Client: What surface of the target, a DUF1653 domain-containing protein from Betaproteobacteria, does this antibody Fv cover?

Consultant: It covers a patch formed by strands, helices and loops, including the C-terminal tail. All structures and binding effects here are model predictions, and experiments might show something different.

Client: The target is: MTPFPIDKPEPGQTFRHTDGGLYRFEGVARDSRDTAPLYIYKHLWPFDPLVWARPAIEWAGRFTAIPLSAVQEAMKGDRVAAQVQVIQAKEARRALPG

The starting Fv is: VH: QVQLQESGPGLVKPSETLSLTCTVSGGSISDFDFYWGWIRQPPGKGLEWIGSINYTGRTYYNPSLKSRVTISVDTSKNQFSLKMNSMTAADTAVYYCARTDDDIHYVNGKYLGGYIRYWGQGTLVTVSS VL: QSALTQPPSVSGAPGQRVAISCTGSSANIGAGSAVHWYQQLPRTAPKLLIYGNSVRPSGVPDRFSGSQSGTSASLVITGLQPEDEADYFCQSSYGYSRVAVFGTGTKVTVL

Co-folded model of the target and the binder:
């Protein structure tokens, strides 16, 4: 299946994950096993700046576009406090029924 | 709330294939944040991870069991399954199905995910002639 | 490839502190994989107690805490209660894979 994202991100565009982490979209790759589109993205804040991939169909369910200026402002904050907040948000979401 | 229930035979003959199914209720197996897995525990002994699968069918297996284990998913029935070939008396155990949460990224070079949030009740499988 | 090592048993009186070690290797805990802990009451399924080295899920009392250093981790129970008598298992991942590995298990006895 090759679902169409509602809006395809552009390279360099910044996003907030539902749990509060901040990311930059890097581009599209194809899974060599089944050619499904993979979105390539980089974690910016508040955890380690690793590059990740996920199936494109998962993007809209987890990521919302935010301005780069919001990312830059957030990165001036307390990194450890931000990490705690993201972990707490993940825990709250994962503890709910369903 | 999320519940997991194992079903399948409690007795398997040596050399035969074990087939177990886990039915998920109170949640969706199609949620892409989770892996659905199997763990076993011989009576009076410790836990052994068997493997896991996500909604796309991507699997990971315990290397020591990989040659005889197949895990599959049926999203339309909200179920996932374990098949284990060539059963022996050493495979007698309580078999648990489980939901593994795996959307936490690295923190300071450490991978935080891969923990089992929900466990089924377990089903005893005895391998006996 | 081998299980994470835990002491077979620890004991304490009500109100006391017990600690359970979980020792791995450079291939699992030492490679940056976090340690998770499970409590298993007699004849029941395990229950998540601590994840990500030190995070308590909702509903787990604050007398349970976890830590990790080097190739080892520790679960500490303070203010030991009779209901804490159970088997405790640690779990991590092998290397950078999603292949899980459990500890050998520790029986906690409340005296």
């Amino acid at each position: 299946m090759t679902p169409f994202p509602i809006d395809k991100p552009e390279p360099g565009q910044t996003f907030r994950h539902t749990d509060g982490g901040l990311y930059r979209f890097e581009g599209v790759a194809r899974d060599s096993r089944d050619t499904a589109p993979l979105y390539i993205y980089k974690h910016l804040w508040p955890f380690d700046p690793l590059v990740w991939a996920r199936p494109a169909i998962e993007w809209a369910g987890r990521f919302t576009a935010i301005p780069l200026s919001a990312v830059q402002e957030a990165m001036k904050g307390d990194r450890v406090a931000a990490q705690v907040q993201v972990i707490q948000a993940k825990e709250a979401r994962r503890a709910l029924p369903g | 709330q999320v519940q997991l229930q194992e079903s399948g035979p409690g007795l398997v003959k040596p050399s035969e294939t074990l087939s177990l199914t886990c039915t998920v209720s109170g949640g969706s197996i199609s949620d892409f944040d989770f892996y659905w897995g199997w763990i076993r525990q011989p009576p009076g002994k410790g836990l052994e991870w068997i493997g896991s699968i996500n909604y796309t069918g991507r699997t990971y297996y315990n290397p020591s069991l990989k040659s005889r284990v197949t895990i599959s998913v049926d999203t339309s029935k909200n179920q996932f399954s374990l098949k284990m070939n060539s059963m022996t008396a050493a495979d007698t155990a309580v078999y648990y199905c489980a939901r593994t949460d795996d959307d936490i990224h690295y923190v300071n070079g450490k991978y935080l995910g891969g923990y089992i949030r929900y466990w089924g009740q377990g089903t005893l499988v005895t391998v006996s002639s | 490839q081998s299980a994470l090592t835990q002491p077979p048993s620890v004991s304490g009186a009500p109100g006391q502190r017990v600690a359970i070690s979980c020792t791995g290797s450079s291939a699992n805990i030492g490679a940056g994989s976090a340690v998770h802990w499970y409590q298993q009451l007699p004849r029941t399924a395990p229950k998540l107690l601590i994840y990500g080295n030190s995070v308590r899920p909702s509903g787990v009392p604050d007398r349970f805490s976890g830590s990790q250093s080097g190739t080892s981790a520790s679960l500490v129970i303070t203010g030991l209660q009779p209901e804490d008598e159970a088997d405790y298992f640690c779990q991590s991942s092998y290397g950078y894979s999603r292949v899980a590995v459990f500890g050998t298990g520790t029986k906690v006895t409340v005296l």

Numbering runs sequentially along each chain. What do VH F34W and N108H do?

Consultant: The pair is computed to be unfavorable. It enlarges a ring in CDR-H1 and adds one in CDR-H3, but neither design docks reliably, so contacts cannot explain the result. The start remains the reference, the best design so far, on which the next step builds.

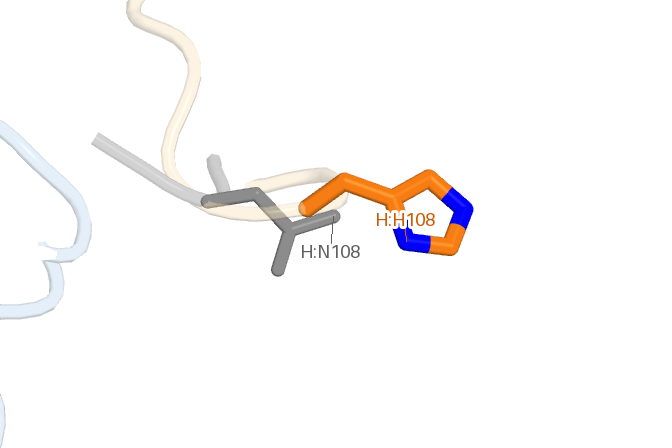
VH N108H, with the old binder laid onto the new pose and no target residue near enough to draw; close-ups show old side chains gray, new ones orange and target residues blue. Throughout, dashed lines are the polar contacts of just the one model drawn; only those that persist from model to model count as bonds in the text.

Client: What about VH V107L and R117P, both in CDR-H3?

Consultant: They are predicted to strengthen binding, and both enter the reference. A credible pose now emerges, with VH L107 grazing target F47 and VH P117 making no lasting contact. Leucine's longer reach may help, as may proline's rigidity, but this step cannot separate them.

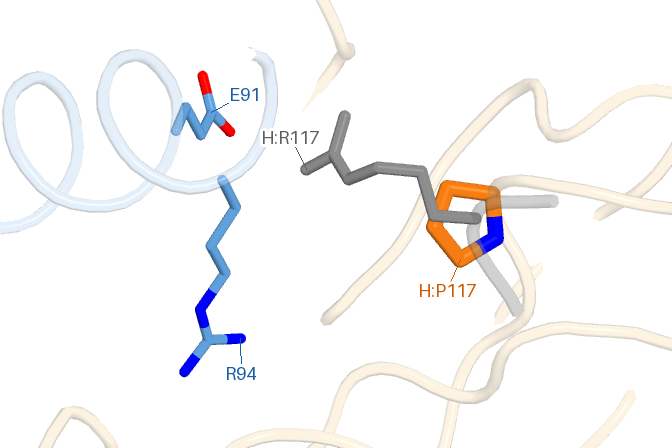
VH R117P, with target E91 and R94.

Client: And VH D103P with Y106F?

Consultant: That is expected to reduce affinity sharply. In the reference, VH D103 forms a salt bridge with target R94, while VH Y106 hydrogen-bonds to target D19 and lies against D19, F47, V86 and K90. The variant has no reliable pose. It lacks both the carboxylate and the hydroxyl, and either loss could matter.

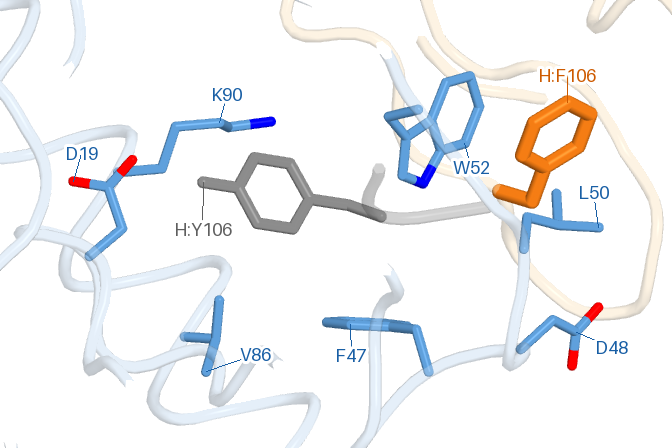
VH Y106F laid onto the earlier design's pose, with target residues including D19, F47, V86 and K90.

Client: How do VH H105W and L107I fare?

Consultant: They are computed to be highly unfavorable. VH H105 hydrogen-bonds to target Y41 and rests against Y41 and W52, while VH L107 brushes target F47. With a bulkier ring and a differently branched side chain, the Fv cannot be placed with confidence, so crowding is only a guess.

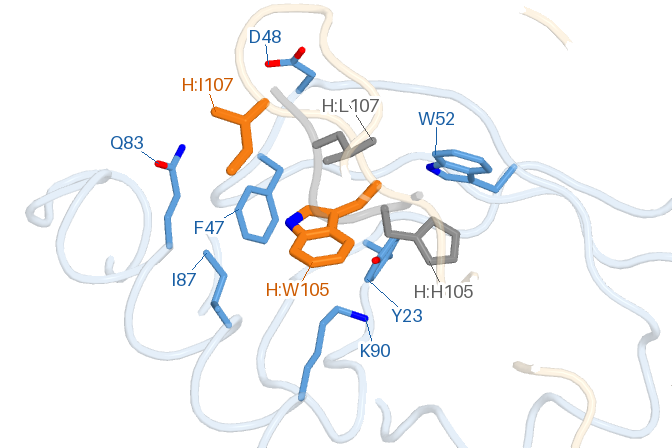
VH H105W and L107I, with target residues including Y23, F47, W52 and K90.

Client: What happens with VH D33E and D102R?

Consultant: This step is predicted to weaken binding greatly. VH D33, in CDR-H1, pairs with target R62 and R93, and VH D102 lightly touches target R94. The variant's pose is uncertain, but glutamate may misplace the first charge, and arginine may be repelled by this basic patch.

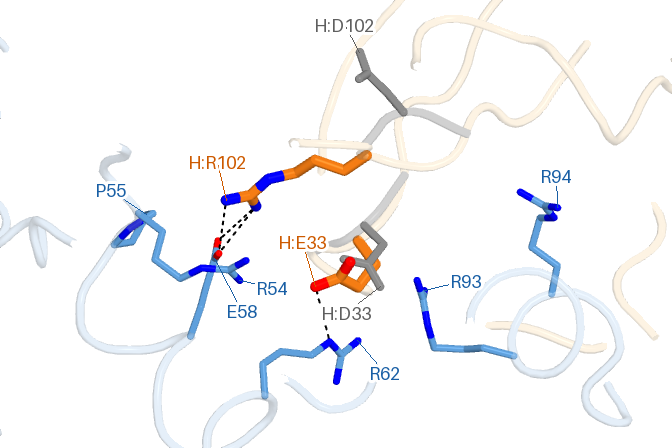
VH D33E and D102R, with target residues including R62, R93 and R94.

Client: What does VH I104H do by itself?

Consultant: It is expected to enhance affinity and joins the reference. Like isoleucine, histidine sits against target W52, but it adds a hydrogen bond to target R54, suggesting that a polar ring suits this spot. VH D33 also gains a salt bridge with target R94, and VH H105 trades target Y41 and W52 for Y23 and F47.

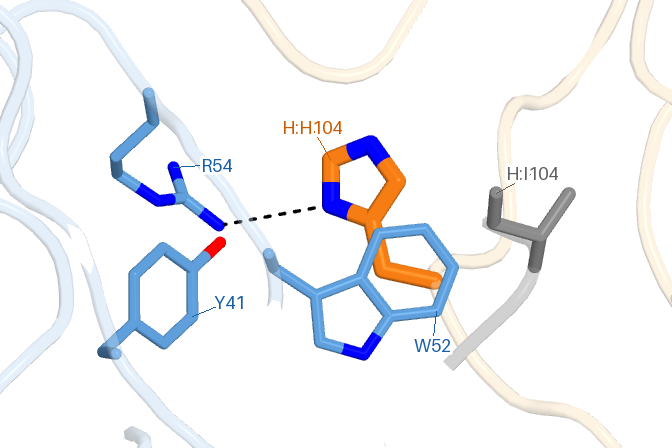
VH I104H, with target Y41, W52 and R54.

Client: And VH R99W together with VL S58E?

Consultant: The combination is computed to be strongly unfavorable. Tryptophan lies against target R94, which VH R99 only skims, while the CDR-L2 mutation loses a faint contact with target E91. CDR-H1 also rearranges: VH D31 loses its salt bridge to target R62, and VH F32 leaves target E58 and R62 for R93. That disruption may outweigh the new packing.

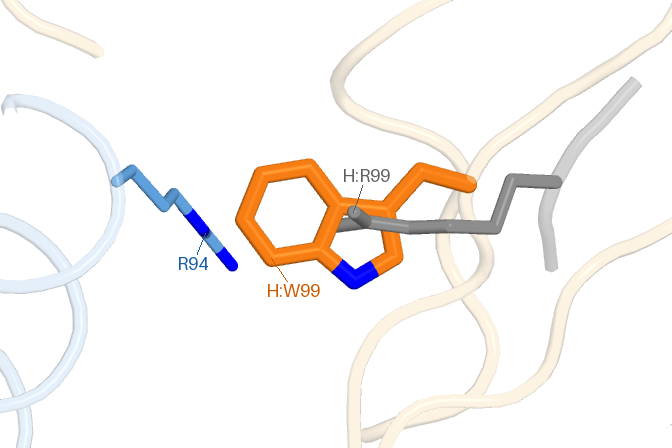
VH R99W, with target R94.

Client: What follows from VH D33S and Y106M?

Consultant: They are predicted to weaken binding. In the current reference, VH Y106 shares a backbone hydrogen bond with target D48 and covers D48, L50 and W52, all of which methionine preserves. Serine, however, gives up the salt bridges to target R62, R93 and R94, making lost charge the likelier cause, though it is not isolated.

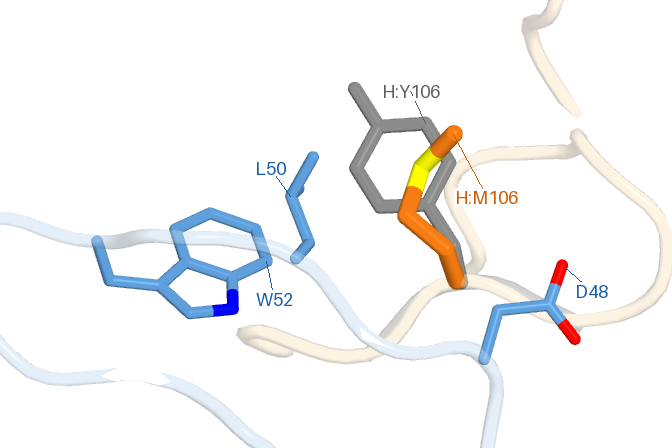
VH Y106M, with target D48, L50 and W52.

Client: How about VH L107S?

Consultant: It is expected to reduce affinity substantially. Serine still meets target F47, but a small polar side chain probably covers that ring less well than leucine. VH H105 also loses its hydrogen bond to target Y23.

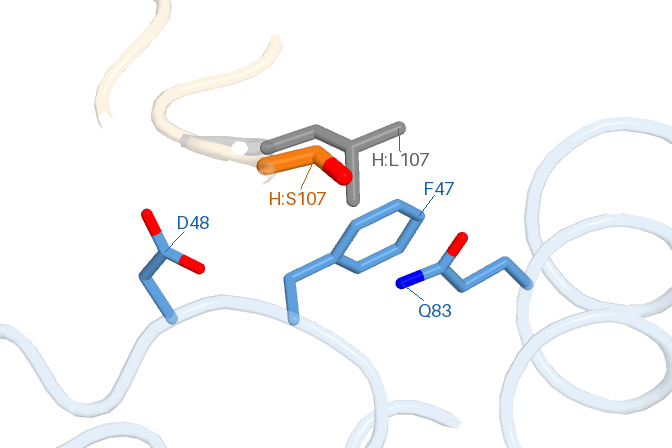
VH L107S, with target F47, D48 and Q83.

Client: Suppose VH D33S comes with H105R?

Consultant: That pairing is computed to be very unfavorable, and no dependable pose remains. It removes the acid serving target R62, R93 and R94, along with the ring that contacts target Y23 and F47. A positive charge near target K90 could add to the cost.

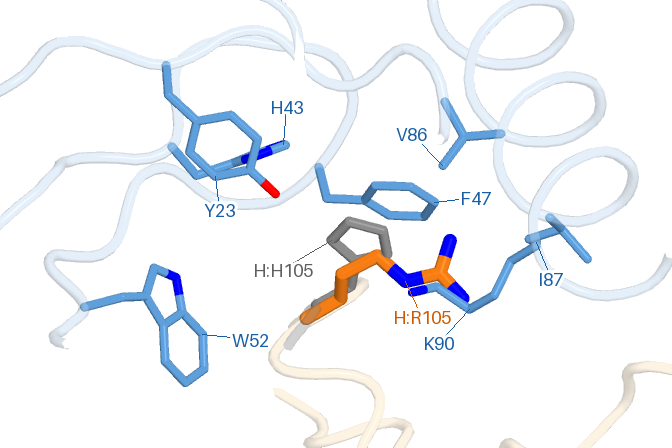
VH H105R, with target residues including Y23, F47 and K90.

Client: What of VH G26W and F32N in CDR-H1?

Consultant: These are predicted to weaken binding. VH G26 just reaches target P97 and G98, whereas tryptophan finds no stable partner. VH F32 leans on target E58 and R62, but asparagine keeps only E58, perhaps because spanning both takes a broad ring.

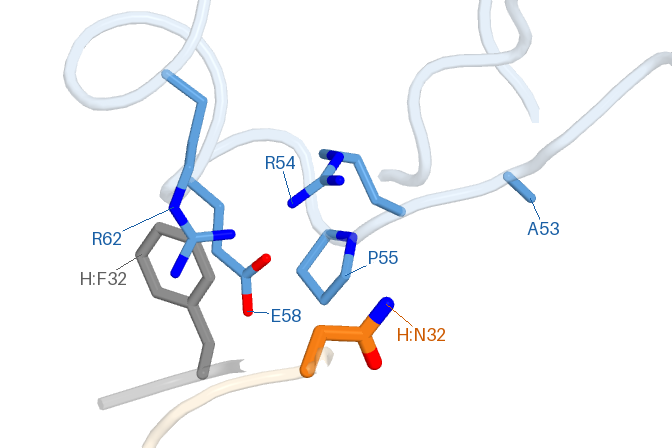
VH F32N, with target residues including P55, E58 and R62.

Client: And VH D102W with Y115W?

Consultant: The two are expected to reduce affinity markedly. VH D102 makes a backbone hydrogen bond to target R94, and VH Y115 sits at the fringe of target K90 and R94. Two large indoles may not fit there, although the variant docks too uncertainly to tell.

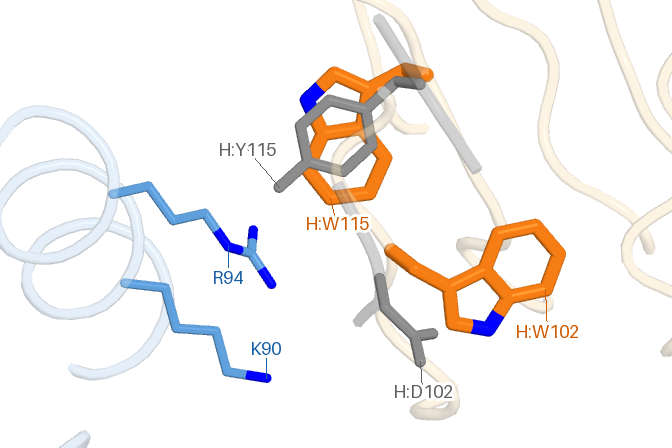
VH Y115W and D102W, with target K90 and R94.

Client: What does VH L107A give?

Consultant: Alanine is predicted to weaken binding considerably. It still contacts target F47, but VH L112 no longer does, and VH H104 loses its hydrogen bond to target R54. Since alanine is nonpolar, lost size may explain both this result and serine's.

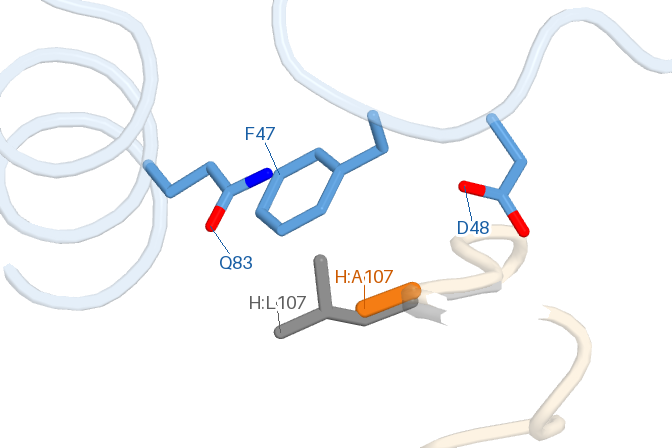
VH L107A, with target F47, D48 and Q83.

Client: And VH L107I alone?

Consultant: It is computed to be unfavorable, though less so than serine or alanine. Isoleucine stays against target F47, yet VH L112 again loses that contact, and new contacts with target A95 and L96 apparently do not compensate. Isoleucine matches leucine in size, so branching seems to matter too.

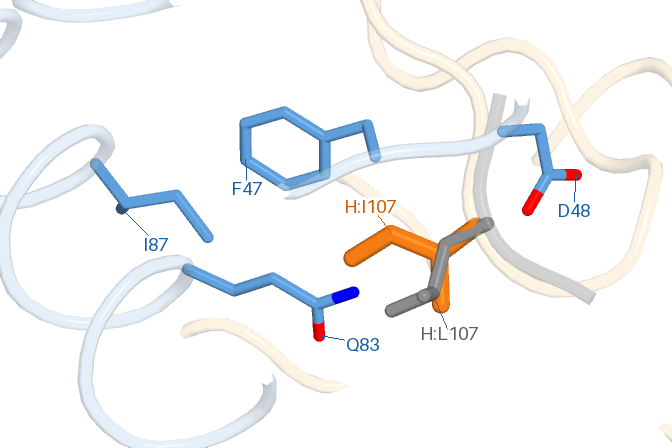
VH L107I, with target F47, D48, Q83 and I87.

Client: What is the effect of VH H105F with VL V55I?

Consultant: This step is expected to enhance affinity, and both mutations are carried forward. Phenylalanine gives up histidine's hydrogen bond to target Y23 but lies against K90 as well as F47. Meanwhile, VH H104 gains a backbone hydrogen bond to target Y23, and VH D103 a salt bridge with target R94. VL I55 touches target I87, as valine does. Either mutation may improve nonpolar packing.

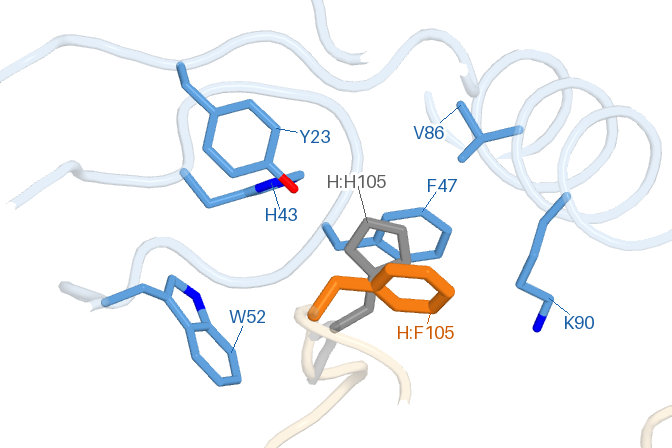
VH H105F, with target residues including Y23, F47 and K90.

Client: How do VH F105P and G109S compare?

Consultant: They are predicted to weaken binding severely. Proline loses phenylalanine's hold on target F47 and K90 and merely grazes W52, while serine loses glycine's backbone hydrogen bond to target D48. The pose shifts, separating VH D31 and D33 from their salt-bridge partner, target R62. Both mutations restrict the backbone and may reshape CDR-H3.

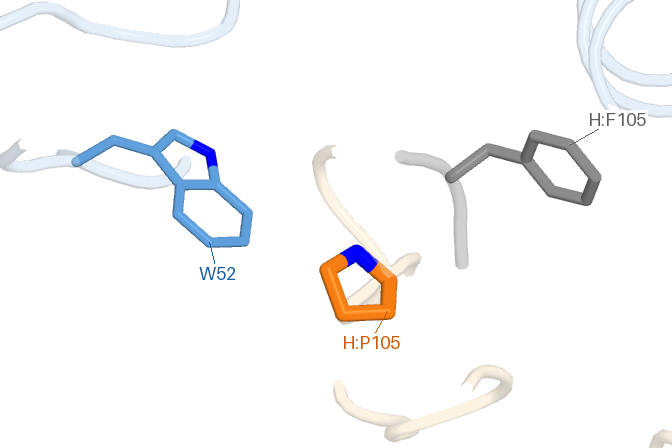
VH F105P, with the old binder laid onto the new pose and target W52 shown.

Client: Which design is best overall?

Consultant: The one carrying VH I104H, H105F, V107L and R117P with VL V55I. It is predicted to bind far better than the start, with moderate confidence in its interface. Its sequence is: VH: QVQLQESGPGLVKPSETLSLTCTVSGGSISDFDFYWGWIRQPPGKGLEWIGSINYTGRTYYNPSLKSRVTISVDTSKNQFSLKMNSMTAADTAVYYCARTDDDHFYLNGKYLGGYIPYWGQGTLVTVSS VL: QSALTQPPSVSGAPGQRVAISCTGSSANIGAGSAVHWYQQLPRTAPKLLIYGNSIRPSGVPDRFSGSQSGTSASLVITGLQPEDEADYFCQSSYGYSRVAVFGTGTKVTVL

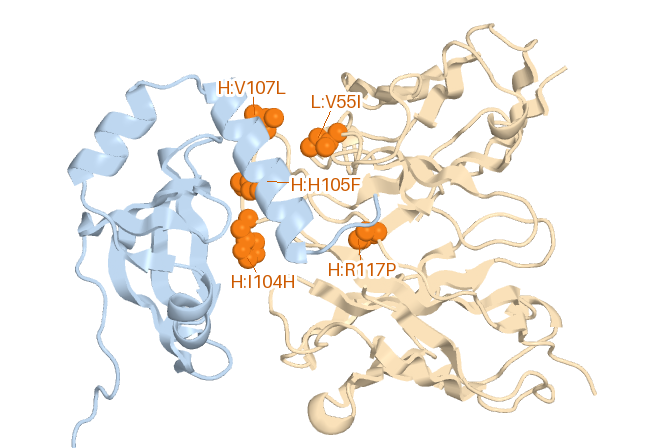
The whole final complex, with the target pale blue, the binder pale orange and side chains that differ from the start as orange spheres.

Client: So what does this target want from a binder?

Consultant: The predictions favor acids facing its basic side chains: VH D31 at target R62, VH D33 among R62, R93 and R94, VH D101 at R94, and VH D103 between K90 and R94. They also favor a CDR-H3 fitted to the target's aromatic patch, with a polar ring at VH 104 for W52 and R54, phenylalanine at VH 105 and leucine at VH 107 for F47, and a large side chain at VH 106 over L50 and W52. The backbone of VH 106, 108 and 109 holds target D48. Around this core, VH F32 covers target E58 and R62, VH P117 meets L96 and P97, and VL I55 meets I87.

The predictions argue against shrinking or rebranching VH L107. With less certainty, because those mutations come in pairs, they also disfavor replacing the interface acids, adding arginine or tryptophan near target K90 and R94, and putting proline at VH 103 or 105.